The target was a DUF2141 domain-containing protein from Azospirillum.

Target sequence: MIAPVTLLALAAAGTASAGELRATVRNVKPNQGKVMIALFDSAEAQAAKAPRAGYFAAAVGTELVAVFPDLPAGRYGLIAFQDLDNDGELATGLFGIPAEPHGFSRSARGSFGPPKFDDYAVPVGASGVVTTEIRLVE

Starting nanobody, numbered sequentially along its chain: QVQLVESGGGLVQPGGSLRLSCVDSRSISPDFRTNWYRQAPGKERELVAALNPYGKTKYADSVKGRFTISRDNAKNTVYLQMRDLKPEDTAVYYCNLSLFSRDGSGPWGQGTQVTVSS

Computed backbone of the complex, before any changes:
């Protein structure tokens, strides 16, 4: 009796990818509020303000690592801010410019306003761990 | 992408109660501010209640003392408990997440109808 070749079908099933993205958030103001991150899986998702995942943690040191597991292969943009007031909202300063520390994956910066999605998107493969840096700026 | 699905609306008599539910397909609502908005016919959409990641709540003056927003993380659900309902509460109720201190800045559900019959 030949063993069933269902193992080939299992391999061909193409279940969801298990990539992982780790973001090192730098220039955190220690012991002040919390760091909040939104992860977007496309430019369209970012424009629609519809994140795939979030992260929320106390700002203890000057850096922290946020882990986003179980990601399909794709490109991901991360936006972080530090909520100094602990109210869960990004404070805006004079002329609508964000007053609280914020940053984008790959530590991307825009010339006139925020960077475009393609400037901060991080490619994540079907497996394995990818790292990126988010440097907070004021 | 995250999807928000509201349920629990219906027809109720004045003075009655309803509990609305918002289920989030990605379980991200604990990390963001969750809002309940409503829109009556011919009116602008208005914020009714909000729950931020710290557990702090906000309510419109018209619903304070009657409505309660809460979260059950085990069920991945945010609730709006509505008591002492009035005809003025008749509206489509929407669940929404806020990302950046802007009302209505994140994803929206499709809404659930609440009708308070006189």
């Amino acid at each position: 009796m030949i063993a069933p070749v269902t193992l080939l079908a299992l391999a061909a099933a193409g279940t969801a990818s298990a990539g992982e993205l780790r973001a090192t958030v730098r220039n955190v103001k220690p012991n002040q509020g919390k760091v909040m991150i939104a992860l977007f899986d496309s430019a369209e998702a970012q424009a629609a303000k519809a994140p795939r995942a979030g992260y929320f943690a106390a700002a203890v040191g000057t850096e922290l690592v946020a882990v986003f597991p179980d990601l399909p292969a794709g490109r991901y943009g991360l936006i972080a801010f530090q909520d100094l007031d602990n109210d869960g909202e990004l404070a805006t300063g004079l002329f609508g410019i964000p007053a609280e520390p914020h940053g984008f994956s790959r530590s991307a910066r825009g010339s006139f306003g925020p960077p475009k999605f393609d400037d901060y998107a991080v490619p994540v493969g079907a497996s394995g761990v990818v790292t990126t840096e988010i440097r907070l700026v004021e | 992408q995250v999807q928000l699905v509201e349920s629990g609306g219906g027809l109720v008599q004045p003075g009655g109660s309803l509990r609305l539910s918002c289920v989030d397909s990605r379980s991200i609502s604990p990390d963001f501010r969750t809002n309940w908005y409503r829109q009556a016919p011919g009116k602008e959409r208005e914020l009714v209640a909000a729950l931020n990641p710290y557990g702090k709540t906000k309510y419109a003056d018209s619903v304070k003392g009657r409505f309660t927003i809460s979260r059950d993380n085990a069920k991945n659900t945010v609730y709006l408990q509505m008591r002492d309902l009035k005809p003025e509460d008749t509206a489509v109720y929407y669940c929404n997440l806020s990302l950046f201190s802007r009302d209505g800045s994140g994803p929206w559900g499709q809404g659930t109808q609440v009708t308070v019959s006189s």

All structures and effects on binding described here came from computation, not from experiment.

## Variant 1: Tyr54Gly

The binder's Tyr54, in CDR2, packed against target Lys34, Phe56, Asp83, Asn86, Asp87 and Gly88, hydrogen-bonding to Asp83 and Asn86. Glycine was predicted to be deleterious, and the starting design remained the current lead. No reliable complex emerged, probably because deleting the side chain removed both packing and polar anchoring.

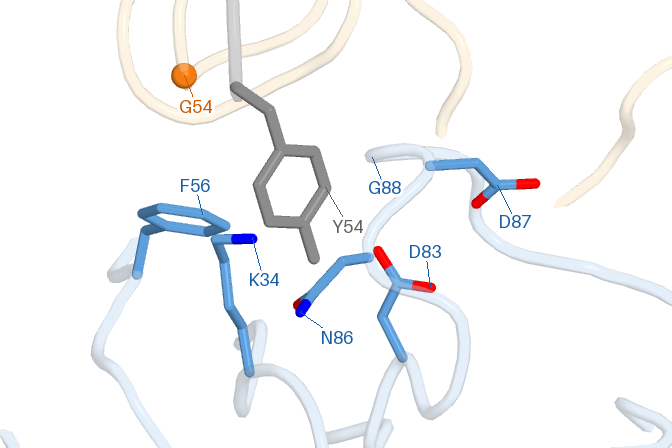
Tyr54Gly near target Lys34, Phe56, Asp83 and Asn86, with the old side chain gray, the new residue orange and target residues blue. The close-ups each come from a single predicted structure, whose polar contacts are dashed; the text follows the consensus of the predictions, so the two can differ.

## Variant 2: Tyr54His

Histidine replaced the same binder tyrosine, which lay against target Phe56 and bonded to Asp83 and Asn86. The edit was predicted to be damaging and was dropped. The pose was uncertain, but a shorter ring may have failed to reach the tyrosine's polar partners.

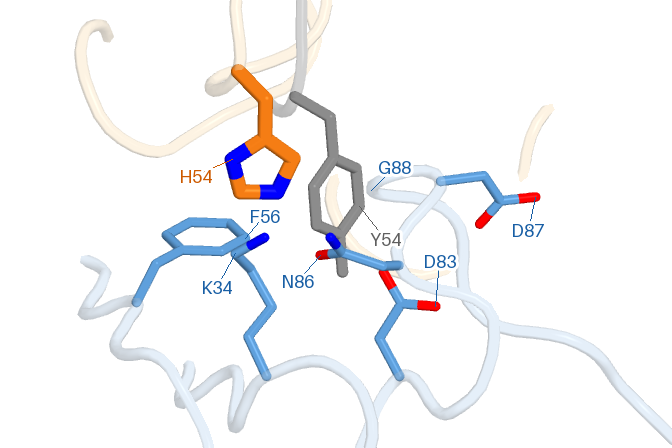
Tyr54His with target Phe56, Asp83 and Asn86.

## Variant 3: Phe100Leu

In CDR3, the binder's Phe100 rested on target Ile79 and Leu90. Leucine was predicted to be deleterious and was not kept. Its placement was unresolved; although hydrophobic, it probably offered too little flat surface for this nonpolar patch.

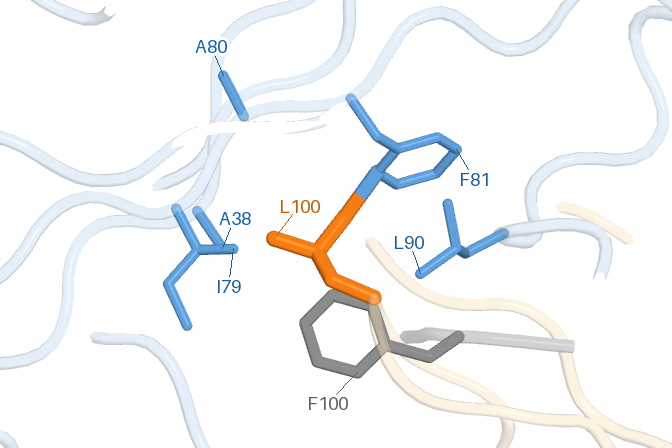
Phe100Leu with target Ile79, Phe81 and Leu90.

## Variant 4: Arg26Gln

The binder's Arg26, in CDR1, packed against target Arg52, bringing two positive charges together. Glutamine was predicted to be damaging, so arginine stayed. The model gave no dependable pose. Arginines can stack despite their charges, and that packing may have outweighed any repulsion.

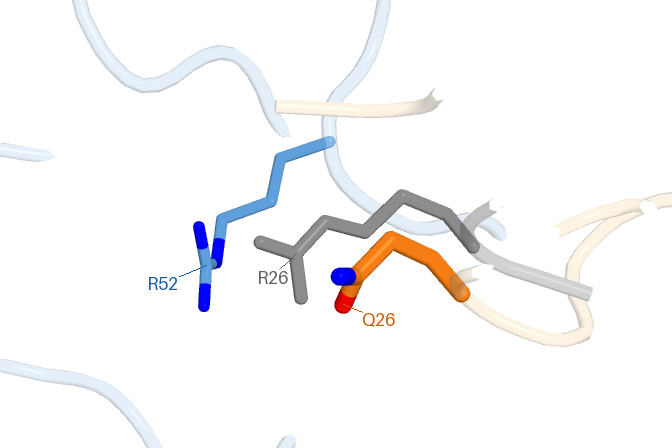
Arg26Gln beside target Arg52.

## Variant 5: Pro53Ser

Pro53 of the binder's CDR2 lay against target Phe56. The change to serine was predicted to be deleterious and was discarded. The complex could not be modelled with confidence. Proline packs well on aromatic rings and restrains the backbone, and either property could have mattered.

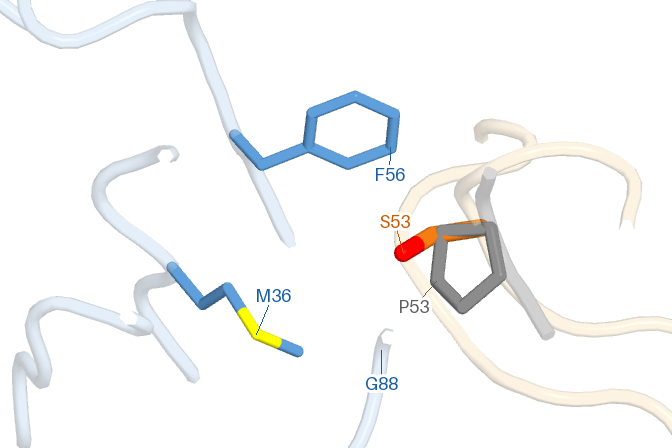
Pro53Ser with target Met36, Phe56 and Gly88.

## Variant 6: Ile28Pro

The binder's Ile28, in CDR1, contacted target Pro51 and Ala53. Proline here was predicted to be damaging and was rejected. No trustworthy arrangement was found, perhaps because proline shortened the side chain's reach and constrained the loop.

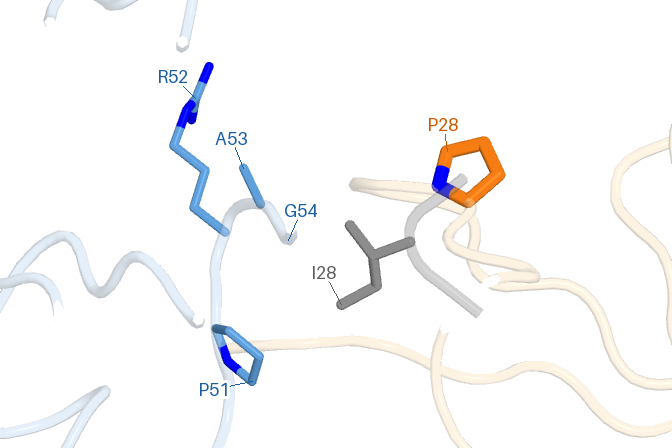
Ile28Pro, overlaid on the earlier pose, with target Pro51, Arg52 and Ala53.

## Variant 7: Ile28Tyr

Tyrosine took the place of the binder isoleucine touching target Pro51 and Ala53. This too was predicted to be deleterious, leaving the current lead unchanged. Docking was uncertain, but the two edits together suggested that this spot suited a medium-sized aliphatic side chain.

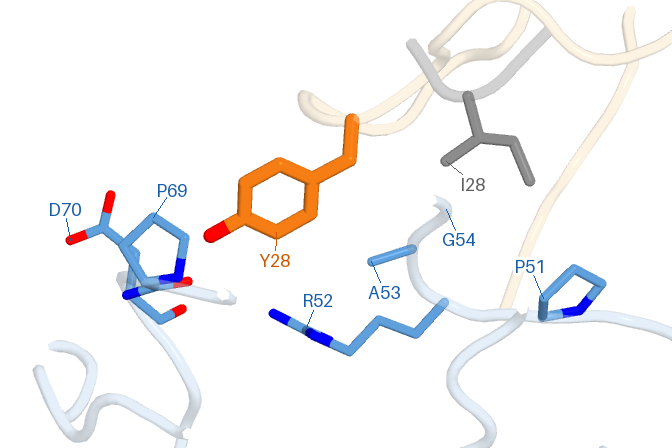
Ile28Tyr, overlaid on the earlier pose, with target Pro51, Ala53 and Asp70.

## Variant 8: Asp31Trp + Pro53Tyr

The binder's Asp31, in CDR1, lay along target strand residues Gly54, Tyr55 and Phe56, and its Pro53 also touched Phe56. The pair was predicted to be damaging and was set aside. No credible pose resulted. Two large rings may have crowded this surface, although neither edit could be blamed individually.

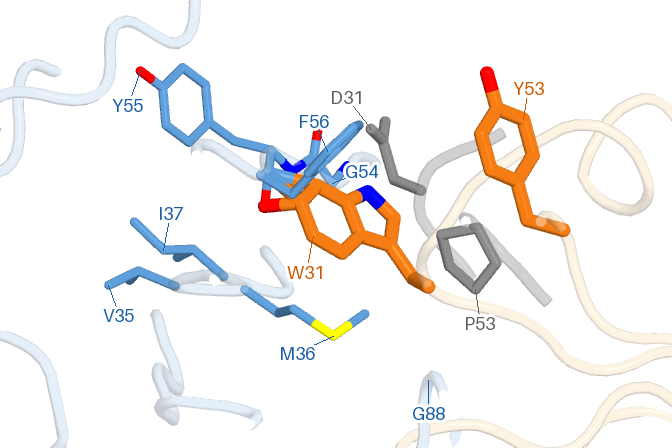
Asp31Trp + Pro53Tyr with target Met36, Gly54, Tyr55 and Phe56.

## Variant 9: Phe100Tyr

This edit added a hydroxyl to the binder ring that contacted target Ile79 and Leu90. It was predicted to be deleterious and was not retained. The contacts were undetermined, but a polar tip may have been costly to bury among hydrocarbon side chains.

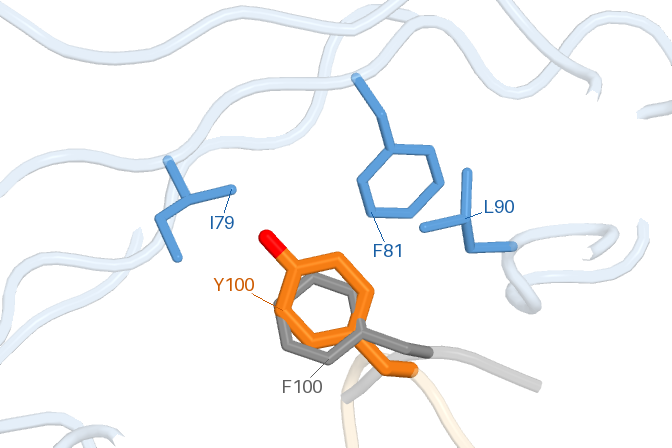
Phe100Tyr with target Ile79, Phe81 and Leu90.

## Variant 10: Ser101Tyr

The binder's Ser101, in CDR3, only grazed target Glu89. Tyrosine was predicted to be damaging, and serine stayed. Without a reliable pose the cause was unclear, and the serine's slight contact did not explain it.

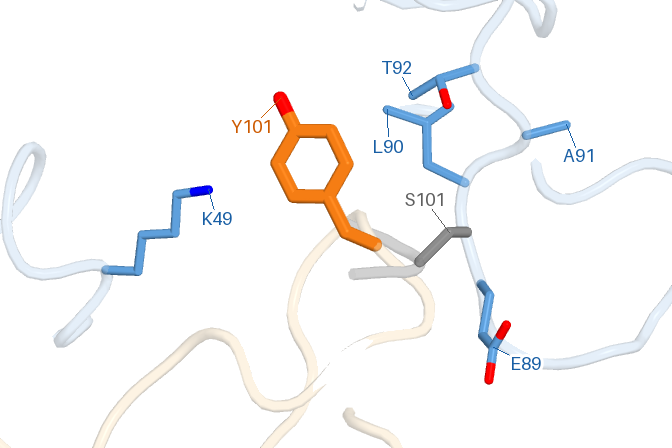
Ser101Tyr with target Lys49, Glu89 and Leu90.

## Variant 11: Phe32Met

Phe32 of the binder's CDR1 covered target Ala38, Pro51 and Gly54. Methionine was predicted to be deleterious and was passed over. The binding mode was ill defined. These small target residues probably formed a shallow surface better covered by a rigid ring than by a flexible chain.

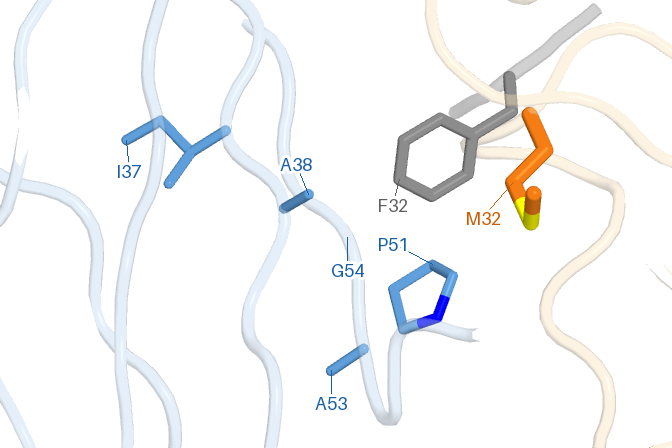
Phe32Met with target Ala38, Pro51 and Gly54.

## Variant 12: Gly106Met

The binder's Gly106, in CDR3, brushed target Ala48 and Lys49. Adding a methionine side chain was predicted to be damaging, so the starting design was still the current lead. No convincing complex formed in the model; the loop may have needed glycine's small size or backbone freedom.

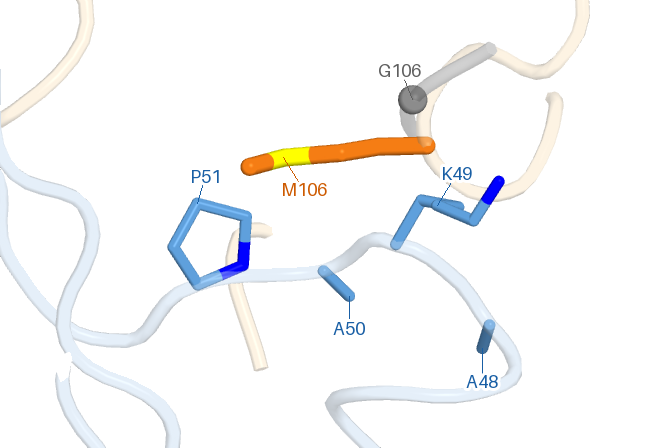
Gly106Met, overlaid on the earlier pose, with target Ala48, Lys49 and Ala50.

## Variant 13: Asp31His

The binder's Asp31, against target Gly54, Tyr55 and Phe56, was now changed alone. Histidine was predicted to be strongly beneficial, and this variant became the current lead.

His31 kept its contacts with target Gly54 and Tyr55 but not Phe56. Elsewhere, binder Phe32 gained target Ala53, binder Phe100 gained target Lys49, and binder Tyr54 exchanged target Asp87 for Met36. The likely benefit was removal of a carboxylate, which is costly to strip of water, from an uncharged surface.

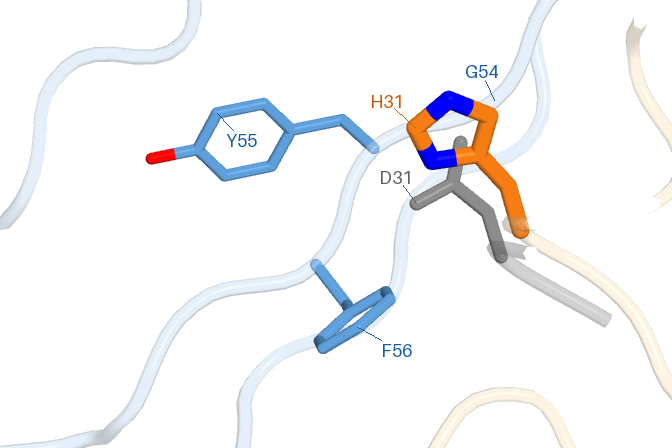
Asp31His with target Gly54, Tyr55 and Phe56.

## Variant 14: His31Phe + Arg102Ser

The binder's His31 touched target Gly54 and Tyr55, while its Arg102, in CDR3, formed a salt bridge with target Glu89. Together the edits were predicted to be advantageous, and both entered the current lead.

Phe31 added contact with target Phe56, whereas Ser102 merely skimmed Glu89. Binder Phe100 traded target Lys49 for Met36 and gained a backbone hydrogen bond with Leu90. Binder Tyr54 regained target Asp87, and binder Arg33 stopped packing on target Glu89. Better aromatic packing or a reseated CDR3 could have explained the gain, but the edits' contributions were not separable.

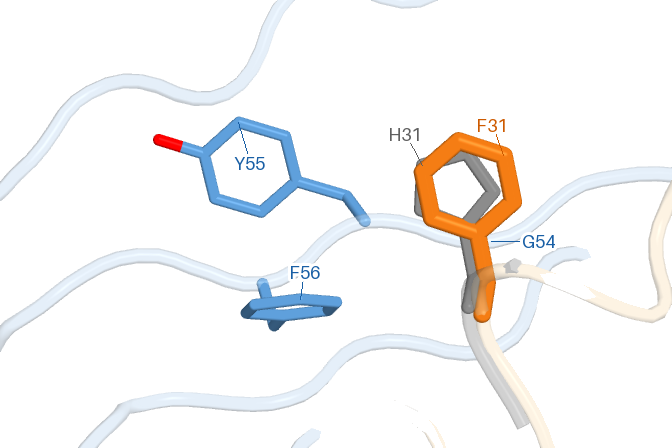
His31Phe with target Gly54, Tyr55 and Phe56.

## Variant 15: Pro30Asn + Ser101Arg

The binder's Pro30, in CDR1, lightly touched target Phe56, and its Ser101 now had no persistent contact. The combination was predicted to be neutral and was not carried forward.

Asn30 remained marginal, and Arg101 only brushed target Glu89, Leu90 and Thr92, without a salt bridge. Binder Arg33 packed on target Glu89 again, and binder Phe100 shifted from target Met36 back to Lys49. Both edited positions probably lay too near the rim to add much.

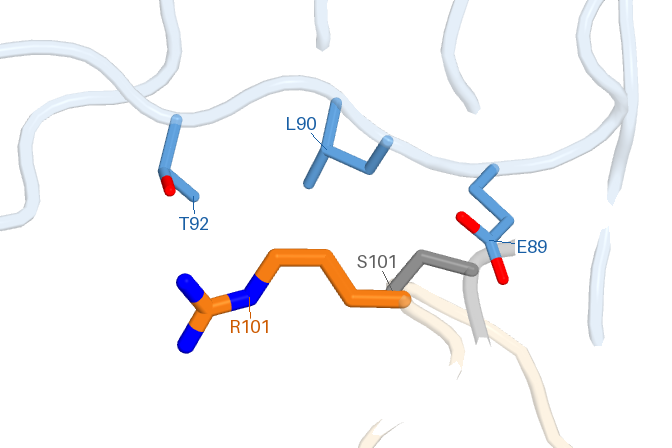
Ser101Arg with target Glu89, Leu90 and Thr92.

## Variant 16: Phe100Trp

In the current lead, binder Phe100 packed on target Met36, Phe81 and Leu90, with a backbone hydrogen bond to Leu90. Tryptophan was predicted to be beneficial, making this variant the current lead.

Trp100 kept that bond and packed on target Met36, Ile37, Ala38, Phe81 and Glu89, though no longer on Leu90. Binder Gly106 gained a backbone hydrogen bond with target Ala48. The broad indole probably filled the site better, offering more surface than leucine without tyrosine's hydroxyl, although those residues were tried in the starting design.

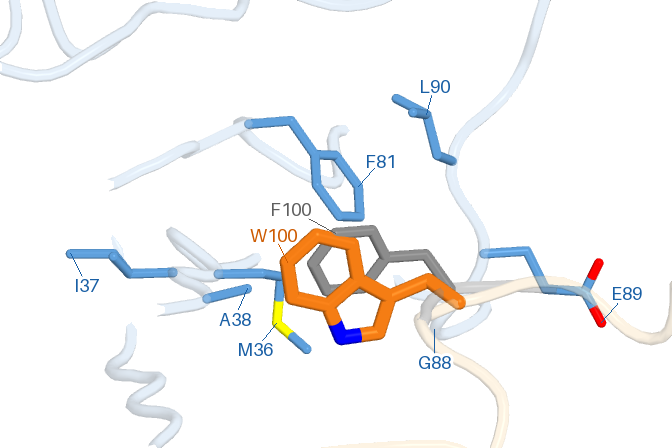
Phe100Trp with target Met36, Ile37, Ala38, Phe81 and Leu90.

## Variant 17: Leu99Glu

The binder's Leu99, in CDR3, packed against target Phe40, Lys49 and Pro51. Glutamate was predicted to be severely damaging and was rejected. No reliable pose remained. Burying a charge against target Phe40 and Pro51 probably cost more than any attraction to Lys49 could repay.

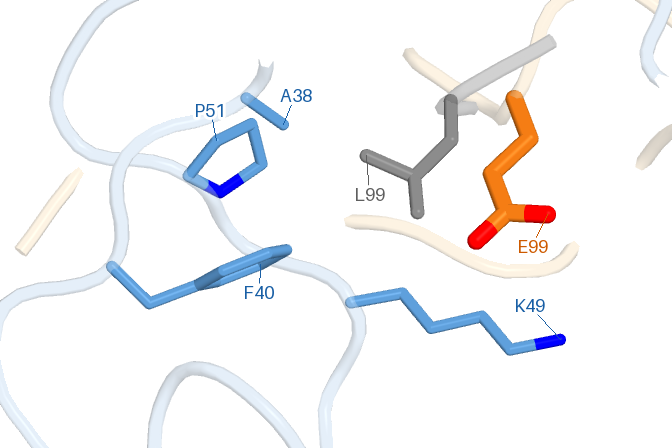
Leu99Glu, overlaid on the earlier pose, with target Phe40, Lys49 and Pro51.

## Variant 18: Phe31Leu + Pro107His

The binder's Phe31 lay on target Gly54, Tyr55 and Phe56, and its Pro107, in CDR3, on target Ala50. The pair was predicted to be tolerated, with no clear gain, so the current lead stood.

Leu31 lost target Tyr55, while His107 kept Ala50, added Pro51 and hydrogen-bonded to the Pro51 backbone. Binder Ile28 moved from target Ala53 to Arg52, binder Asn52 bonded to target Glu89, and binder Pro53 lost target Met36. Gains and losses may have cancelled.

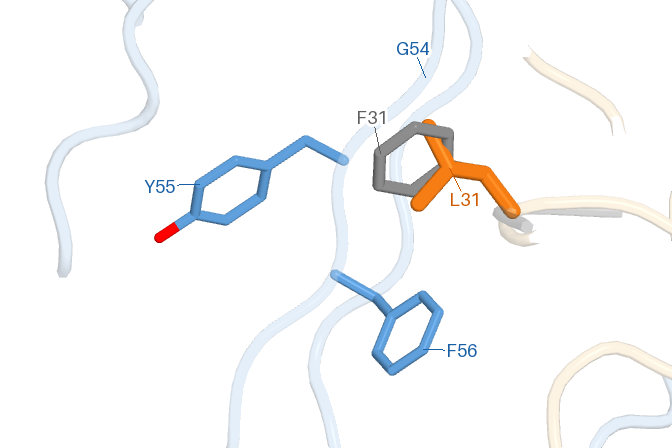
Phe31Leu with target Gly54, Tyr55 and Phe56.

## The final design and the target's preferences

Variant 16 was the best overall. It carried Asp31Phe + Phe100Trp + Arg102Ser, had a confidently modelled interface and was predicted to bind far better than the starting design.

Final sequence: QVQLVESGGGLVQPGGSLRLSCVDSRSISPFFRTNWYRQAPGKERELVAALNPYGKTKYADSVKGRFTISRDNAKNTVYLQMRDLKPEDTAVYYCNLSLWSSDGSGPWGQGTQVTVSS

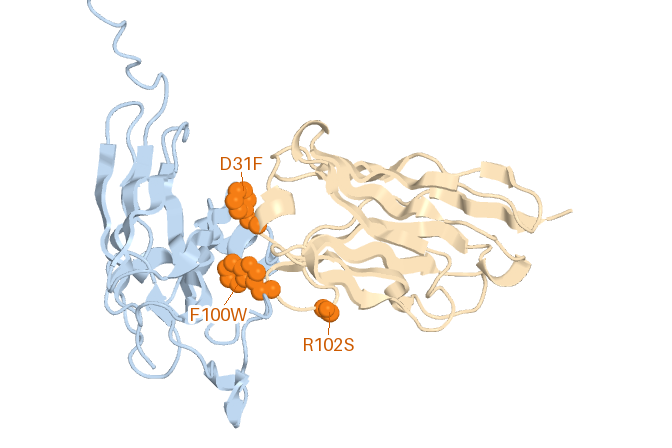
The final complex, with the target pale blue, the binder pale orange and side chains differing from the start as orange spheres.

The predictions favored hydrophobic coverage of the target's strands. At binder position 31, against target Gly54 to Phe56, they preferred an uncharged side chain of moderate size, with phenylalanine in the best design. At binder position 100, against target Met36, Ala38 and Phe81, they preferred tryptophan. Around target Pro51, they favored keeping the binder's aliphatic Ile28 and Leu99 and aromatic Phe32.

They also favored retaining binder Tyr54 for its packing and hydrogen bond to target Asp83, along with binder Pro53, Arg26 and Gly106. Salt bridges from binder Arg33 and Lys58 to target Glu89, and from binder Asp103 to target Lys49, completed the modelled interface but were not tested by edits.

The changes to avoid, according to the predictions, were an acidic residue at binder position 31 or 99, a smaller residue at 54, leucine or tyrosine at 100, and added bulk at 106.